# Tuning a minibinder against a bacterial GNAT acetyltransferase

The starting design was a 64-residue minibinder that laid a four-stranded β-sheet against a bacterial acetyltransferase of the GNAT family. Every structure and every effect on binding described here came from computational prediction rather than a laboratory test.

Target sequence: MLGEATRKMGCLVRPAMEHLDVYCAALSMGWSPDNLRPDAAQEELAEITKCPRTFLSRLEDLQGQGPPVILPDGSSVPRLPSLKRWIWANGFCGSIALRWQSDTDDLPPTCLGHVGYAVVPWRRREGLANAALKEMLPIAREVGLQRVDLAVDPDNTASIGVIKAAGGRYVKTFITPEQIGGHTDALYRIDL

Starting binder sequence: MTKEEVIEEMKRKYGDDYELRFLEDGDYLYVIIAKPSNPFSPLIVILFKKEDDEWKFDEKAEKR

Predicted complex (target, then binder):
């Protein structure tokens, strides 16, 4: 199922126990794996402290069985099928996540895109987001997606450049749901 | 600075009041500084980057 594409060598690693010390250090330096929620960093540190193996086991959730996702307004929605990879290139670089619904490329309104990534501040502008996004695309195909949607702040020219370099095209500008802040985002799409 | 010099300097600055951990990861050295009562919730993380076979200060983050 997640066979040949997930075995490609590159910058993506499957999160494991040996990665946690550095991952926790990064969370402690003000980096958040959730671009919409700075508080996610402290929540993950608490989860890791409670039981690191449980935390890790939830980072590949092909059936969407994990706890509800907390939105920026504090409300919650059901978790979608999802997986995370950590970006590692001569040191820790960040996190990239993929989420989807079974048998469709569509997403609920409170999930803005299939892929999200967050690079630690000290590793930005090294091309790492582009490499990570490109490595995630075969994985997205393996889970059944025929396209990948990414939502991005229209003023985030760096992320837009990453998306375009990976083959993304502009689809629309839209207002996010109130639960996510009601702000303006641009939707980009990569056909797989 | 050599790694030994970083360790000595960090212990001099923080060692009396905090627990320190040193994590080497690629070209980065993380200095993790926490209260003894809560070692898994760091208060200060200092990052050094390896350049020209030396560890050079790169970034510092503090939490409250």

The sheet lay across a helical stretch of the target. Binder Arg21 formed a salt bridge with target Asp21, while binder Leu23, Tyr30 and Ile32 covered target Asp21, Val22 and Ala25. Target Met29 was surrounded by binder Tyr30, Val45, Leu47, Glu59 and Ala61.

On one flank, binder Asp25 hydrogen-bonded to target Trp88 and the backbone of Phe92, binder Asp27 bonded to target Asn90, and binder Tyr28 rested against target Trp122 and Arg123. On the other, a binder loop brought Phe40 to target Thr49 and Pro42 to target Ser28. Each variant was made from, and compared with, the best design up to that point, called the baseline.

## The sheet and the loop over the target helices

Put simply, the paired swaps Ile32→Met and Phe40→Tyr made the binder stick to the target more tightly in the prediction. On the second strand, Met32 kept the contact that isoleucine had made with target Ala25. In the loop, Tyr40 left target Thr49 and settled against Leu20, Cys24, Ile48 and Pro52, a largely nonpolar patch well suited to an aromatic ring. Hydrogen bonds also appeared from binder Asn38 to target Thr49 and from binder Tyr30 to target Trp122. Neither swap was tested alone, so the credit could not be divided, and both entered the baseline.

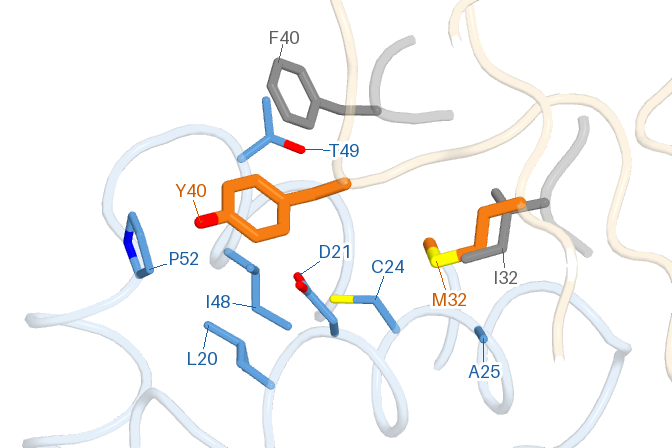
Ile32→Met and Phe40→Tyr near target Leu20, Cys24, Ala25, Ile48, Thr49 and Pro52, with old side chains in gray, new ones in orange and target residues in blue. Throughout, dashed lines are the polar contacts of just the one model drawn; the text goes by what most predictions agree on, which may be fewer bonds.

Carrying Tyr30→Asp, the binder was predicted to attach far less firmly. From the second strand, the tyrosine had spanned target Val22, Ala25, Met29 and Trp122 and hydrogen-bonded to the last of these. With aspartate, the model could not place the binder reliably. A short, charged side chain probably left this nonpolar surface uncovered, and burying it would have meant stripping water from a carboxylate. Tyr30 stayed.

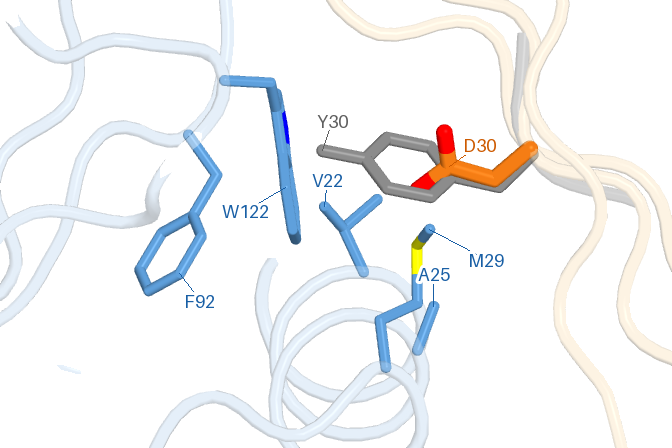
Tyr30→Asp, laid onto the baseline's pose, with target Val22, Ala25, Met29 and Trp122.

Once Leu47→Glu and Ala61→Pro were introduced, the design became a far weaker binder in the model. Leu47, on the third strand, had touched target Met29 and Trp122, and Ala61, on the fourth, had touched Met29. The variant had no dependable bound arrangement and was dropped. Glutamate brought a charge to nonpolar neighbours, while proline lacks the backbone NH used in strand pairing, so either or both could have been responsible.

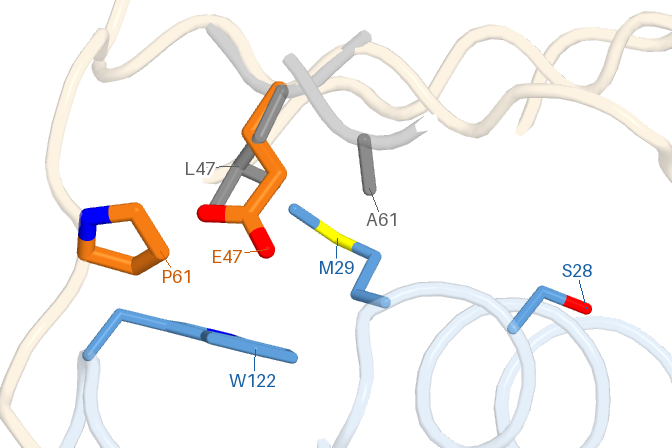
Leu47→Glu and Ala61→Pro, laid onto the baseline's pose, with target Ser28, Met29 and Trp122.

According to the prediction, Pro42→Ile made the binder worse at holding the target. Isoleucine still met target Ser28, but the rest of the loop changed its grip. Binder Tyr40 traded target Cys24 and Ile48 for Thr49, and binder Asn38 lost its hydrogen bond to Thr49. Proline restricts the backbone, which suggested that it had been holding its neighbours in position. The baseline kept it.

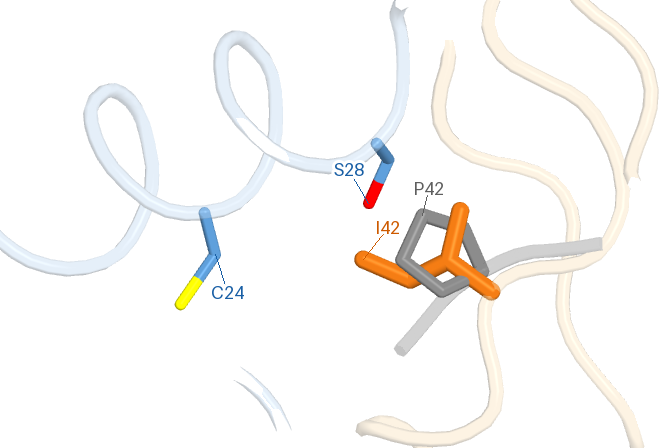
Pro42→Ile beside target Cys24 and Ser28.

## The sheet face and its surroundings

Introducing Tyr30→Trp left predicted binding about the same. Tryptophan covered the same target residues as tyrosine and added Ala26, but gave up the hydrogen bond to Trp122. Binder Tyr28 exchanged its bond to the backbone of target Trp122 for one to Arg123, binder Val45 reached target Ser28, and binder Leu47 lost target Met29. Set beside the aspartate variant, this suggested that a broad aromatic surface mattered more here than one particular hydrogen bond. With no clear gain, tyrosine remained.

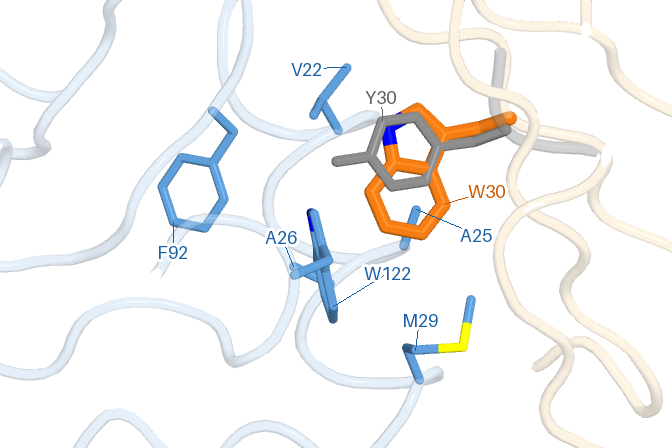
Tyr30→Trp among target Val22, Ala25, Ala26, Met29 and Trp122.

In plain terms, Leu23→Phe made the modelled binder stick far less tightly. On the first strand, leucine had rested on both target Asp21 and Val22, whereas phenylalanine reached only Asp21. Both side chains are hydrophobic, so shape was the likelier cause, with a rigid, flat ring fitting the helix less well than a branched chain. The lost contact alone hardly explained so large an effect. The swap was discarded.

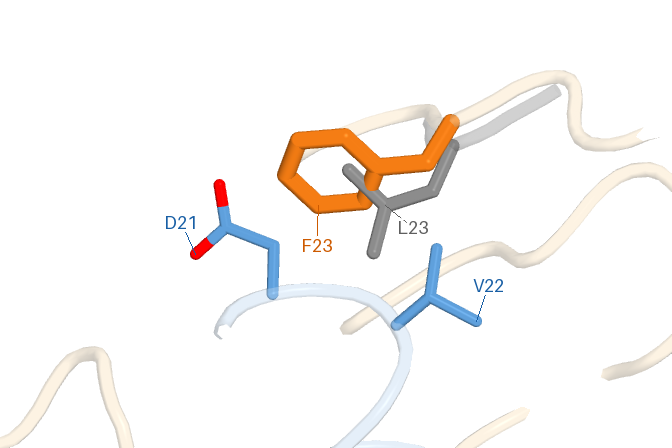
Leu23→Phe beside target Asp21 and Val22.

With Pro42→Leu, the binder was expected to attach much less firmly. Proline had sat against target Ser28, but leucine only grazed Cys24, Ala25 and Ser28. Binder Asn38 again lost its bond to target Thr49, binder Tyr40 lost target Pro52, and binder Tyr30 lost target Met29. Both replacements had thus disturbed the same loop, supporting the inference that proline's shape counted for more than added hydrophobic bulk. Pro42 was retained.

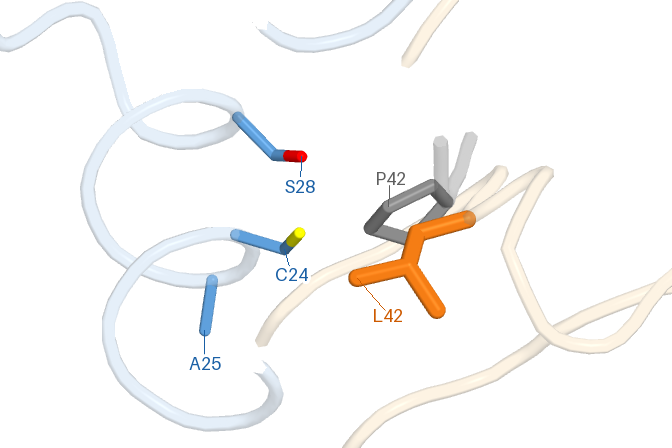
Pro42→Leu near target Cys24, Ala25 and Ser28.

Once Leu47→Gln was in place, the design became a tighter binder by prediction. Glutamine touched target Met29 and Trp122 just as leucine had. Elsewhere, binder Met32 gained target Cys24, while binder Tyr30 gave up target Val22 and Met29, changes that did not obviously add up to an improvement. Glutamine may have suited a partly exposed site, offering methylene groups to the target and a neutral amide to water. It joined the baseline, and showed that polarity alone was unlikely to explain the earlier result with Leu47→Glu and Ala61→Pro.

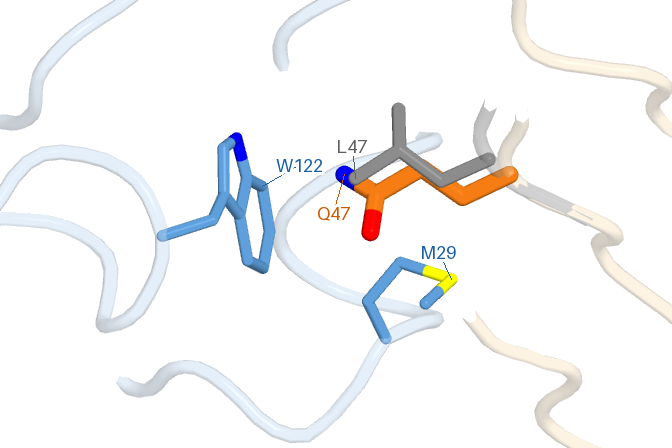
Leu47→Gln beside target Met29 and Trp122.

The model indicated that Leu43→Asp made the binder better at holding the target. Neither side chain at this third-strand position made a lasting contact with the target, so the contacts offered no explanation. Aspartate might have favored the local backbone shape or replaced an exposed greasy group with a water-friendly one, but both ideas were conjecture. The swap was carried forward.

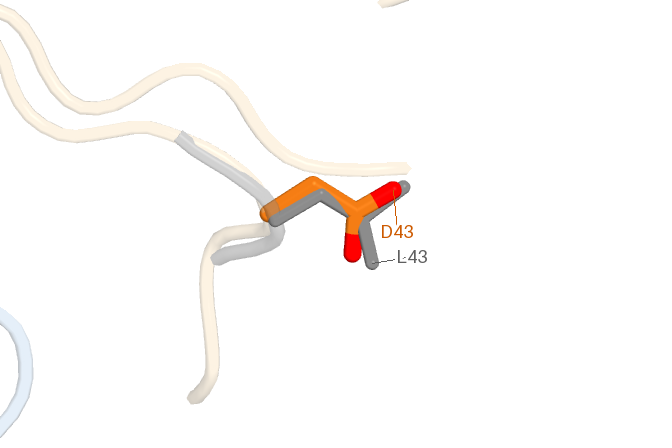
Leu43→Asp, with no target residue close enough to be drawn.

## The flanking loops

Introducing Asp27→Asn left computed binding essentially intact. In the turn between the first two strands, aspartate had hydrogen-bonded to target Asn90, which asparagine merely brushed. Binder Asp25 also lost its packing against target Trp88. A polar contact at the rim competes with water, which could explain why losing this one cost so little. The baseline kept Asp27.

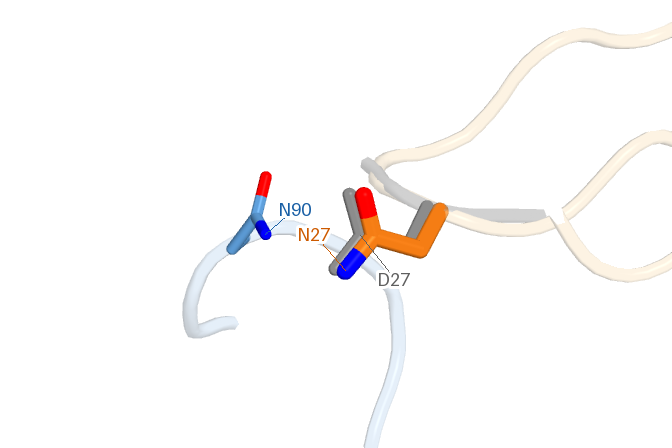
Asp27→Asn beside target Asn90.

Put simply, Gly26→Gln made the binder stick less tightly in the model. Glycine, in the same turn, had only skimmed target Asn90 and Gly91. Glutamine made fuller contact with both, but binder Tyr28 lost its hydrogen bond to the backbone of target Trp122. Glycine can adopt backbone angles that strain other residues, so the added side chain may have distorted the turn. It was not kept.

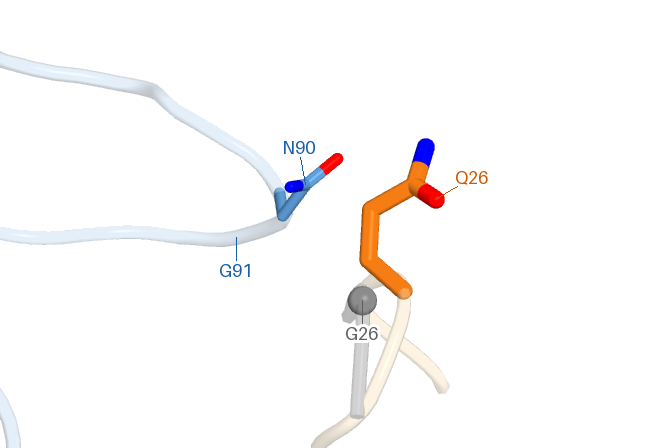
Gly26→Gln next to target Asn90 and Gly91.

Carrying Asn38→Arg and Tyr40→His in the opposite loop, the binder was predicted to attach far less firmly. Arginine lost asparagine's hydrogen bond to target Thr49 and found no stable partner. Histidine, smaller and more polar than tyrosine, kept target Cys24 and Ile48 but no longer covered Leu20 or Pro52. Either loss could have loosened the loop, and the pair was rejected without their effects being separated.

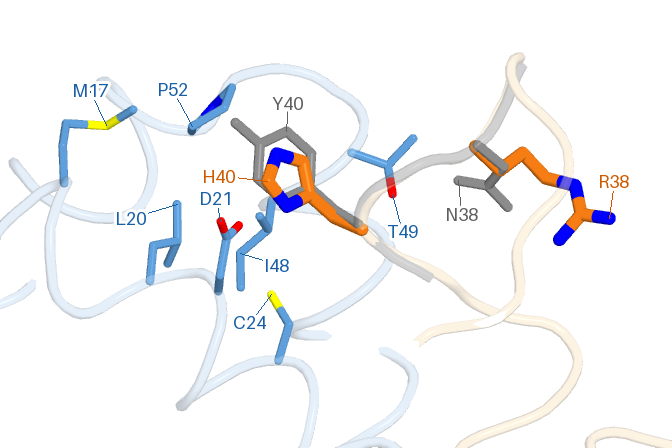
Asn38→Arg and Tyr40→His near target Leu20, Cys24, Ile48, Thr49 and Pro52.

Once Met32→Tyr and Asn38→Phe were introduced, the predicted result was a much weaker binder. Flexible methionine had reached target Asp21, Cys24 and Ala25, whereas tyrosine met only Ala25. Phenylalanine lay against target Thr49 but had no group to hydrogen-bond with it, and binder Leu23 lost target Val22. A poorly fitting ring on the sheet, the missing bond, or both may have been the cause. Neither swap was adopted.

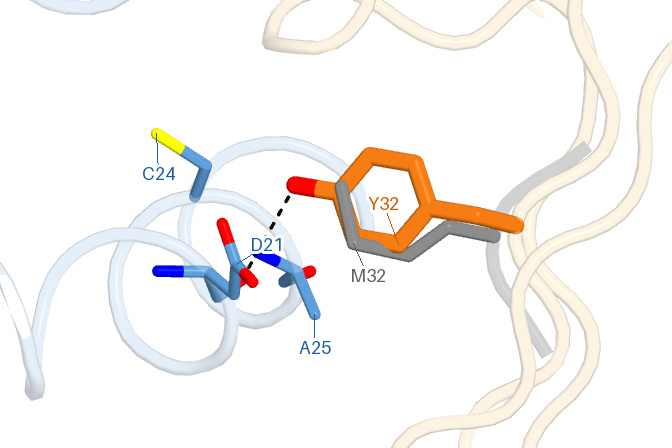
Met32→Tyr beside target Asp21, Cys24 and Ala25.

According to the prediction, Gly26→Ser made the binder worse at holding the target. Serine turned glycine's faint contact with target Asn90 into a close one and hydrogen-bonded to its backbone, while binder Asp27 lost its own bond to Asn90. That loss had been tolerated in the Asp27→Asn variant, so it was probably not the whole cause. A small side chain and a long one had both added contact yet lowered predicted binding, pointing to a turn that preferred glycine. Gly26 stayed.

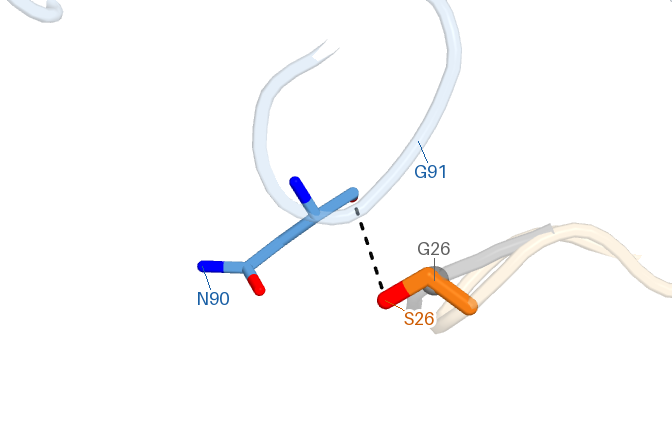
Gly26→Ser next to target Asn90 and Gly91.

## Positions along the strands

Introducing Leu23→Val and Tyr30→Ile lowered predicted binding. The shorter valine scarcely reached target Asp21 and Val22, both of which leucine had covered. Isoleucine touched target Val22 but gave up tyrosine's contacts with Ala25 and Trp122, including the hydrogen bond. Binder Asp25 also lost its packing against target Trp88. Although β-branched residues suit strands, these two seemed to lack the necessary reach. Their individual effects remained unknown, and the baseline was unchanged.

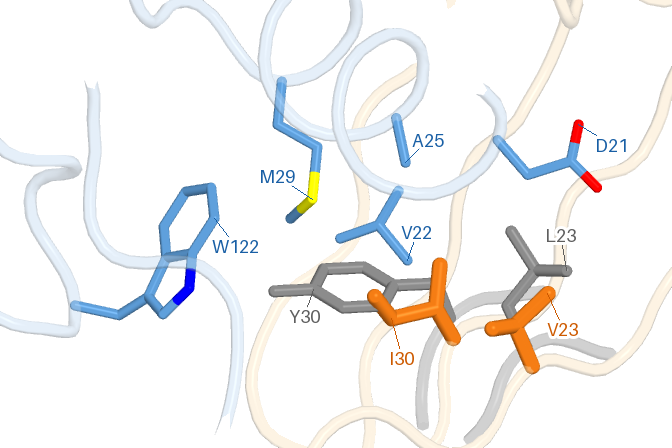
Leu23→Val and Tyr30→Ile with target Asp21, Val22, Ala25 and Trp122.

Simply put, Lys49→Arg left the modelled binder sticking about as tightly as before. Neither residue at this third-strand position held a persistent contact with the target. The swap preserved a long, positively charged side chain away from the interface, consistent with the lack of effect. Lysine was kept.

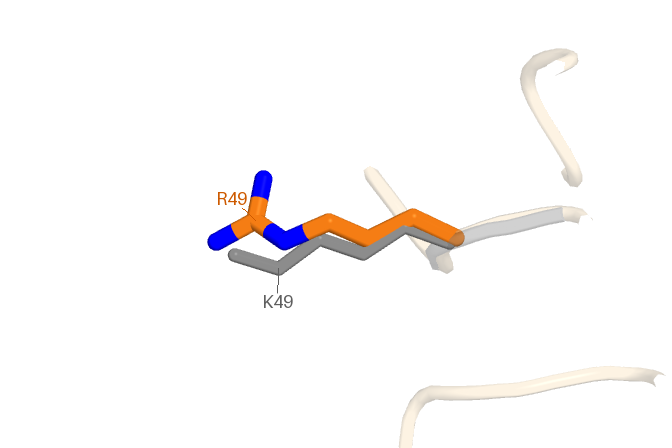
Lys49→Arg, with no target residue near enough to be shown.

## What the target wants from a binder

The best design carried Ile32→Met, Phe40→Tyr, Leu43→Asp and Leu47→Gln. It was predicted to bind far better than the starting design, and its interface was modelled with confidence.

Final binder sequence: MTKEEVIEEMKRKYGDDYELRFLEDGDYLYVMIAKPSNPYSPDIVIQFKKEDDEWKFDEKAEKR

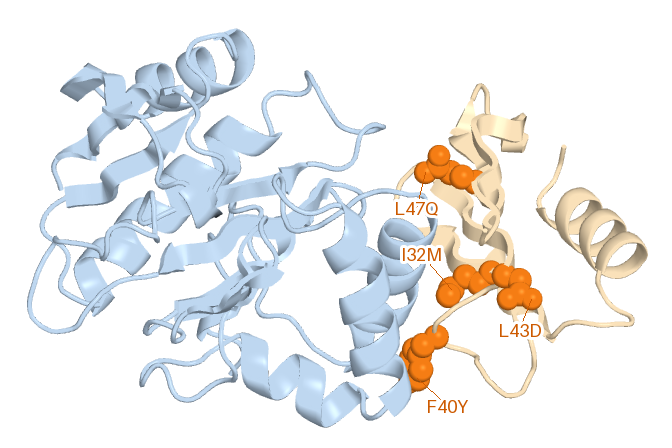
The whole final complex, with the target in pale blue, the binder in pale orange and the side chains that differ from the start as orange spheres.

On the binder's sheet, the predictions favored a large aromatic at position 30, either tyrosine or tryptophan, facing target Ala25 and Trp122. They favored leucine at 23 over target Asp21 and Val22, and neutral glutamine at 47 beside target Met29 and Trp122. In the loop, they favored Tyr40 on the patch formed by target Leu20, Cys24, Ile48 and Pro52, with Asn38 bonding to target Thr49 and Pro42 apparently setting the shape. The evidence for Asn38, Tyr40 and the flexible Met32 on the sheet came only from paired swaps.

Away from direct contact, aspartate was preferred to leucine at binder position 43, while positions 27 and 49 tolerated conservative changes. Binder Arg21, Asp25 and Tyr28 supplied polar contacts in the final model, and Val45 and Glu59 flanked target Met29, but none of these was varied.

The predictions argued against aspartate at binder position 30, phenylalanine at 23, bulky aliphatic replacements for Pro42, added side chains at Gly26, and the combination of Glu47 with Pro61. Overall, they favored side chains that fitted the target's helical surface while leaving the binder's loops in shape.